# Mutating a nanobody against a DjlA-domain protein

The starting design is a nanobody set against a largely helical surface of a Hyphomicrobiales co-chaperone DjlA N-terminal domain-containing protein.

Target: MDEAKANAREHFFAAIRTLAASSDSIQTRLINATESILQVTINEFEGDRELKIRFARILDLLAVDQDDLERTAVETAAHMTDFEAVKVADLICDFFIDLH

Starting binder: QVQLQESGGGLVQAGGSLRLSCTASGRTFSRYEIGWFRQAPGKEREFVATVFGNGIFIDYADSVKGRFTISRDNAKNTVYLQMNSLKPEDTAVYYCAAVDLFGYTKFEEYPYWGQGTQVTVSS

Co-folded model of the target and the binder:
Amino acid sequence: MDEAKANAREHFFAAIRTLAASSDSIQTRLINATESILQVTINEFEGDRELKIRFARILDLLAVDQDDLERTAVETAAHMTDFEAVKVADLICDFFIDLH
Amino acid sequence: QVQLQESGGGLVQAGGSLRLSCTASGRTFSRYEIGWFRQAPGKEREFVATVFGNGIFIDYADSVKGRFTISRDNAKNTVYLQMNSLKPEDTAVYYCAAVDLFGYTKFEEYPYWGQGTQVTVSS
């Protein structure tokens, strides 16, 4: 596996496990998965513009406040419709697959 | 859905500056990633710059880094492209394009496009 993306693979795997292994609402599962996702930074993808943009999209959907992305992501996920939350979860899964 | 209108194009001498605006109407502007693209006659459309709804993530094509600056003002439903140190090879029709972040399906697939604004850089 590519060393440059090892941190992203680890934390997105943890996020996927959180999304999959719970009977809570999809919003609650996204809230719980967000901690792992926020351990990944955009400059981990400098060599792969497509992955960089896709990661930025996930962060944008989860957060709107530059100063406290974790707190904002929790508030954002809590106010998503089921459809919106499922879409974000799907994007997280697709992104993880393409990390190898 | 969103409707986009570009403005600010024109004729400018090499080394000069222009500021393009892309104004959106319709649904919630802050949910849209907005990008600028350009197309010179006889060439394929190329990516120029993009800014995400939260304003945090910005990306530029290598050919414009250091010369162009993208920004957004969600209160005015507007994205700007400040173009400095313009060169004749920057001559093109400039388009803004938008994608709803929940509607993303493919990298750089933007379903909503403006009409374009002509930028001509003379030597």
């Amino acid at each position: 596996m590519d060393e440059a993306k090892a941190n992203a693979r680890e934390h997105f795997f943890a996020a996927i496990r959180t999304l999959a292994a719970s009977s809570d609402s999809i919003q609650t599962r996204l809230i719980n998965a967000t901690e792992s996702i926020l351990q990944v930074t955009i400059n981990e993808f400098e060599g792969d513009r497509e992955l960089k943009i896709r990661f930025a999209r996930i962060l944008d959907l989860l957060a709107v406040d530059q100063d406290d992305l974790e707190r904002t992501a929790v508030e954002t996920a809590a106010h998503m419709t089921d459809f919106e939350a499922v879409k974000v979860a799907d994007l997280i899964c697709d992104f993880f697959i393409d990390l190898h | 859905q969103v409707q986009l209108q570009e403005s600010g194009g024109g004729l400018v001498q090499a080394g000069g500056s222009l500021r393009l605006s892309c104004t959106a109407s319709g649904r919630t502007f802050s949910r849209y990633e907005i990008g600028w693209f350009r197309q010179a006659p006889g060439k394929e459309r190329e990516f120029v710059a993009t800014v995400f709804g939260n304003g945090i993530f910005i990306d530029y094509a290598d050919s414009v880094k250091g010369r162009f600056t993208i920004s957004r003002d969600n209160a005015k439903n507007t994205v700007y492209l400040q173009m400095n140190s313009l060169k004749p090879e920057d001559t093109a029709v400039y388009y803004c394009a938008a994608v709803d972040l929940f509607g993303y399906t493919k990298f750089e697939e933007y379903p909503y496009w403006g009409q374009g604004t002509q930028v001509t850089v003379s030597s």

Numbering is sequential along each chain. The binder's CDR2 lies around target A56 and D60, while CDR3 reaches target I53, R57 and L61. All structures and outcomes are computed, not measured. Each mutant builds on the reference, the best design so far.

## Mutant 1

Q: Binder D59 (CDR2) and E108 (CDR3) form salt bridges with target R49. Is D59→R + E108→D predicted to be neutral?

A: No, it is detrimental. No reliable pose emerges, possibly because the new arginine repels target R49.

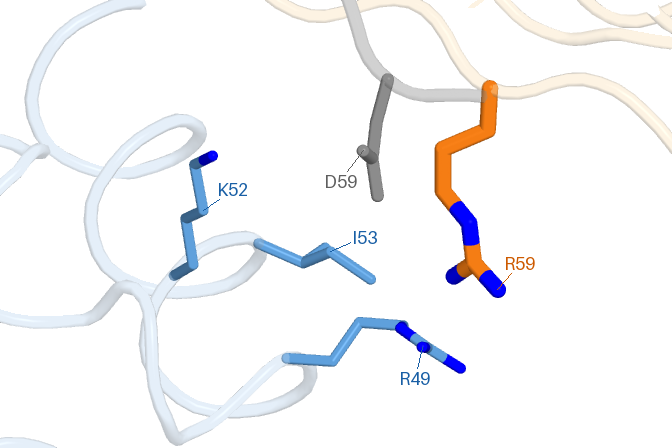
D59→R near target R49, K52 and I53, with the old side chain gray, the new orange and the target blue. Here and below, any dashes link polar atoms that lie close in one sampled model; the discussion ignores those that don't recur across predictions.

## Mutant 2

Q: Is E108→D alone, shortening that partner of target R49, predicted to bind more tightly?

A: Yes, and it becomes the reference. Binder D108 makes no lasting contact, so its contacts do not explain the gain. The comparison does implicate D59→R in mutant 1.

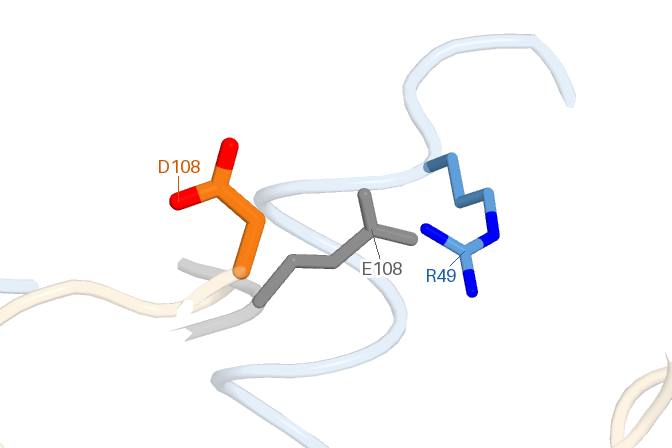
E108→D near target R49.

## Mutant 3

Q: Binder F57 (CDR2) rests on target I42, K52, I53 and A56. Should F57→Q make the binder stick better?

A: No, predicted binding stays roughly level, and the reference stands. Glutamine touches only target A56, suggesting the ring is dispensable here.

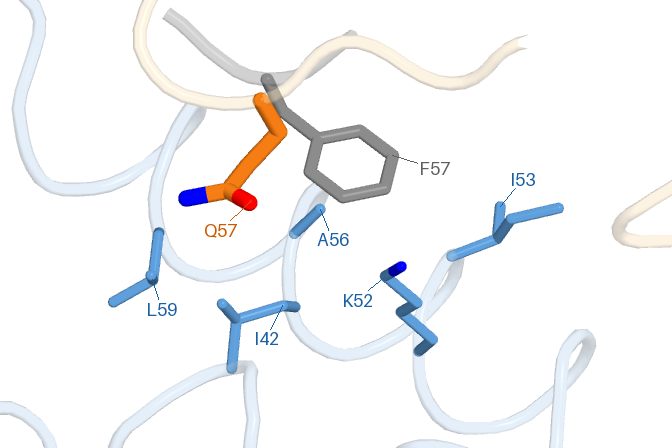
F57→Q near target I42, K52, I53 and A56.

## Mutant 4

Q: Binder F57 covers that same patch, and F102 (CDR3) meets target L61, E84 and K87. Is F57→Y + F102→K a predicted gain, loss or neutral change?

A: A large loss, with no trustworthy pose. Lysine may sit poorly beside target L61 and K87, but neither mutation is isolated.

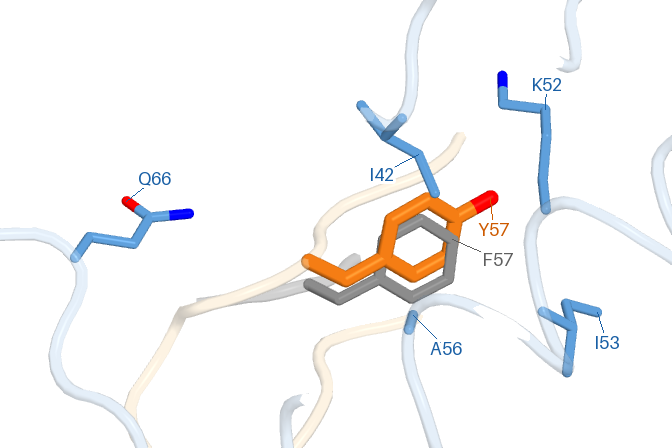
F57→Y near target I42, K52, I53 and A56.

## Mutant 5

Q: In CDR3, binder L101 touches target R57, D60 and L61, and Y104 touches target R57 and L91. Is L101→F + Y104→L predicted to be neutral?

A: No, it is detrimental, and the pose is uncertain. Exchanging branched and aromatic shapes may spoil the fit around target R57.

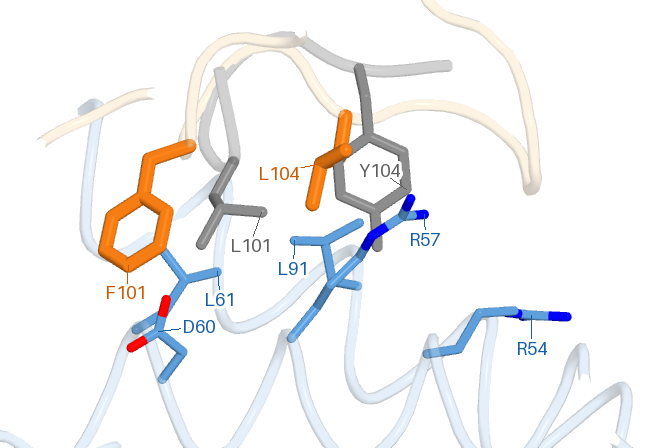
L101→F + Y104→L near target R57, D60, L61 and L91.

## Mutant 6

Q: Binder R31 (CDR1) pairs with target E84, and binder D59 with target R49. Does R31→N + D59→T bind more tightly?

A: No, predicted binding is weaker. Binder N31 has no stable contact, while T59 and F107 lean on target R49. Binder N54 and L101 also lose some packing. Removing the salt bridges is a likely cause, though their shares are unknown.

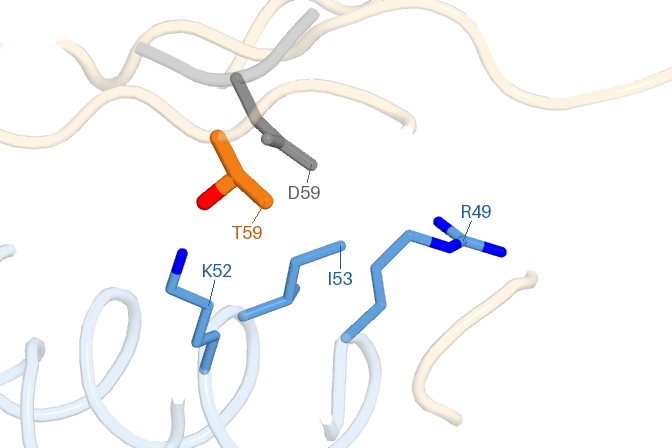
D59→T near target R49, K52 and I53.

## Mutant 7

Q: Binder F107 (CDR3) lies against target E50, I53 and R54, its backbone hydrogen-bonding to target R57. Does F107→T help it stick?

A: No, predicted binding worsens, and no dependable pose is found. Threonine is probably too small to cover this stretch of helix.

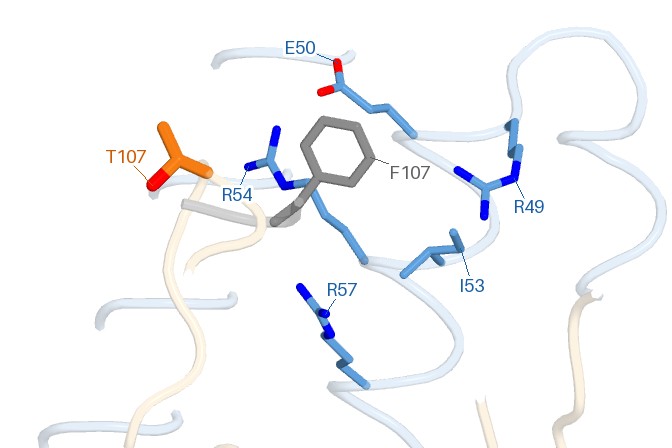
F107→T near target E50, I53, R54 and R57.

## Mutant 8

Q: Binder F52 (CDR2) contacts target A56, R57 and D60, and binder L101 contacts target R57, D60 and L61. Is F52→H + L101→I a predicted gain, loss or neutral change?

A: A large loss, without a credible pose. Histidine's polarity or isoleucine's earlier branching could disturb the packing.

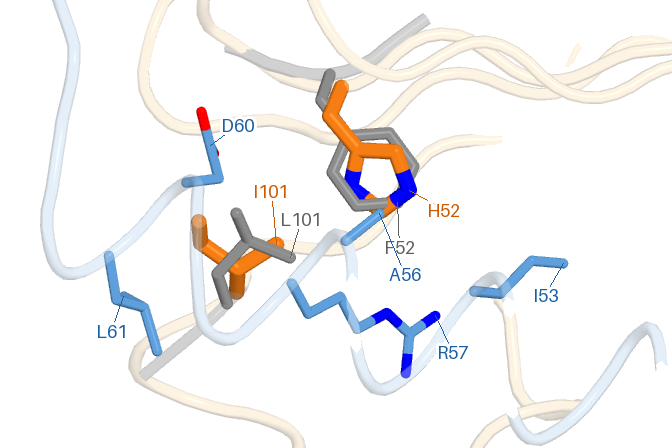
F52→H + L101→I near target A56, R57, D60 and L61.

## Mutant 9

Q: Binder V99 (CDR3) only grazes target R57. Is V99→N predicted to be neutral?

A: No, it is detrimental, leaving the pose unresolved. So faint a contact explains little; valine may instead support the loop's shape.

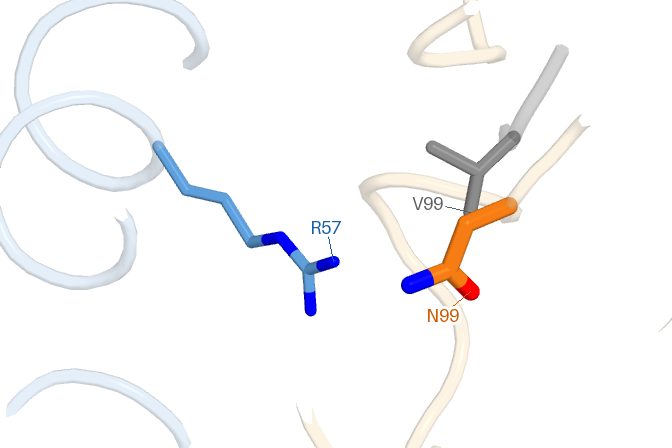
V99→N near target R57.

## Mutant 10

Q: Binder F52 sits on target A56, R57 and D60, and F102 on target L61, E84 and K87. Is F52→T + F102→Y predicted to bind more tightly?

A: Yes, and both enter the reference. Binder T52 packs against and hydrogen-bonds to target D60, whose backbone gains a bond from binder N54. Binder Y102 keeps the old contacts and adds target V88. Either mutation could be responsible.

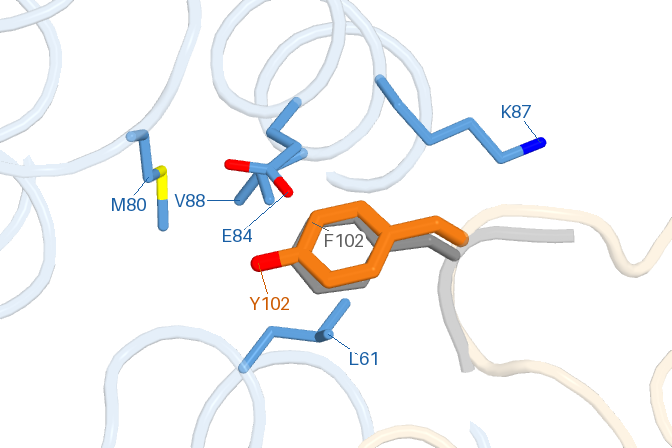
F102→Y near target L61, E84, K87 and V88.

## Mutant 11

Q: Binder F57 now touches target I42, A56 and L59, and Y102 touches target L61, E84, K87 and V88. Does F57→L + Y102→F improve binding?

A: No, predicted binding is much worse. Binder L57 meets target K52, I53 and A56, and F102 loses target K87. Binder F107 lets go of target R54 and R57, although D108 reaches target R49. The interface seems to shift, with neither mutation singled out.

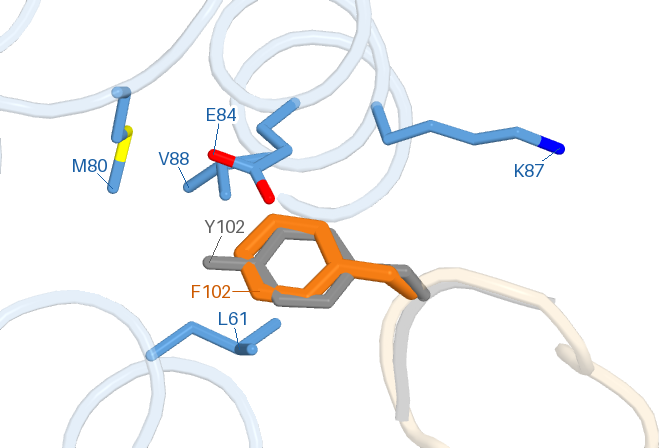
Y102→F near target L61, E84, K87 and V88.

## Mutant 12

Q: Binder I56 (CDR2) touches target loop residues A63 and V64, and F57 touches target I42, A56 and L59. Is I56→R + F57→Y a predicted gain, loss or neutral change?

A: A large loss. Binder R56 forms a salt bridge with target D60 and bonds to target L59's backbone, while Y57 covers target I42, K52, I53 and A56. However, binder T52 and N54 lose contacts with target D60, so arginine may be displacing better partners.

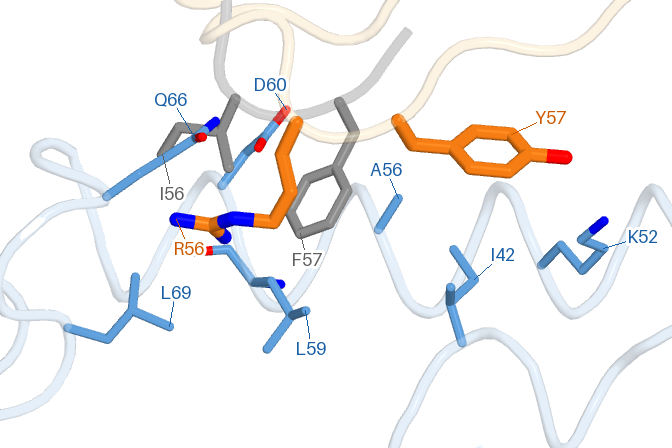
I56→R + F57→Y near target I42, A56, L59 and D60.

## Mutant 13

Q: Binder T52 hydrogen-bonds to target D60, and F107 spans target E50, I53, R54 and R57. Is T52→S + F107→A predicted to be neutral?

A: No, it is strongly detrimental. Binder S52 touches target D60 without the hydrogen bond, and A107 keeps only target E50 and I53. New contacts from binder L101, K106 and D108 apparently cannot compensate for the smaller side chains.

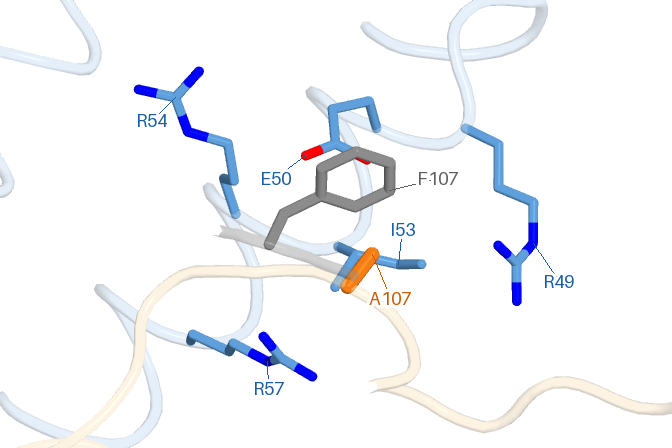
F107→A near target E50, I53, R54 and R57.

## Mutant 14

Q: Binder I56 rests on target A63 and V64, and K106 (CDR3) brushes target R57. Is I56→Y + K106→S predicted to bind more tightly?

A: Yes, and this becomes the reference. Binder Y56 lies on target A56, L59 and D60, with its backbone bonding to D60. Binder S106 still only brushes target R57. The ring's packing may help, as may removing a positive charge near arginine.

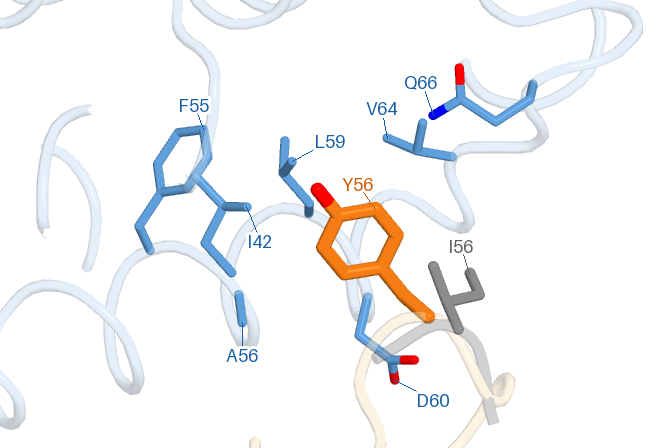
I56→Y near target A56, L59, D60 and V64.

## Mutant 15

Q: Binder T52 and the backbone of G55 (CDR2) hydrogen-bond to target D60. Does T52→K + G55→F make it stick better?

A: No, predicted binding is far worse. Binder K52 touches target A56 instead, F55 finds no steady partner, and N54 and Y56 lose part of their hold on target D60. Bulky residues probably distort this turn.

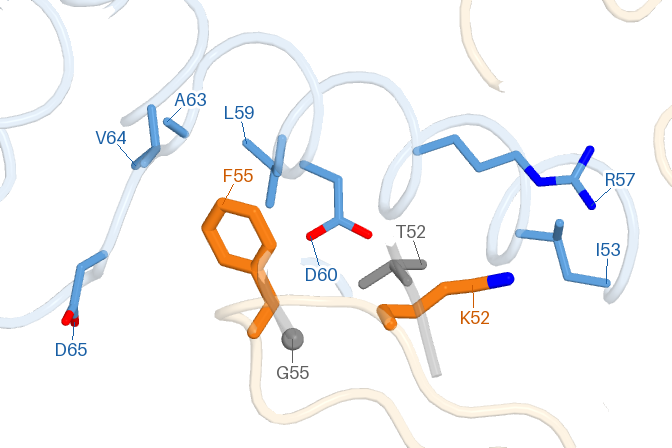
T52→K + G55→F near target R57, L59 and D60.

## Mutant 16

Q: Binder N54 (CDR2) makes backbone-mediated hydrogen bonds with target D60. Is N54→R a predicted gain, loss or neutral change?

A: A large loss. Binder R54 keeps those bonds, adds one to target L61's backbone and packs against target D60 and A63. Binder Y104 leaves target R57, but the contacts hardly explain so steep a drop.

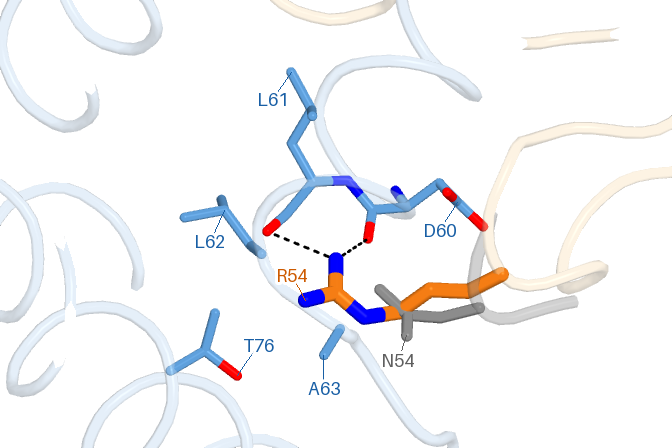
N54→R near target D60, L61 and A63.

## What this target wants

The best design is mutant 14, carrying F52→T + I56→Y + F102→Y + K106→S + E108→D. Its predicted binding is far better than the start's, with moderate confidence in the interface.

Final binder: QVQLQESGGGLVQAGGSLRLSCTASGRTFSRYEIGWFRQAPGKEREFVATVTGNGYFIDYADSVKGRFTISRDNAKNTVYLQMNSLKPEDTAVYYCAAVDLYGYTSFDEYPYWGQGTQVTVSS

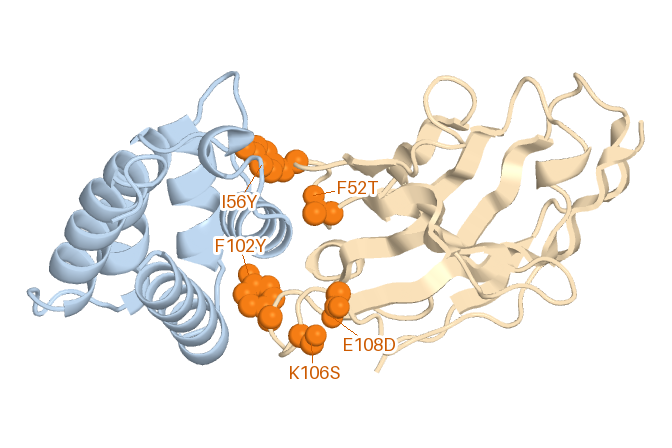
The final complex, with the target pale blue, the binder pale orange and mutated side chains as orange spheres.

The predictions favor a compact CDR2 turn hydrogen-bonding to target D60, with binder T52, G53, N54 and G55 beside an aromatic Y56. In CDR3 they favor binder L101, Y102 and Y104 around target R57, L61, V88 and L91, a large ring at 107 over target I53, and valine at 99. The best design also keeps salt bridges from binder R31, E33 and D59 to target E84, R57 and R49, respectively. Binder 108 needs no salt bridge, and 57 tolerated glutamine when tried.

The predictions disfavor arginine at binder 54 or 59, shrinking 107 and, on evidence from paired mutations only, crowding the turn with long positive side chains. Extra contacts alone do not ensure better predicted binding.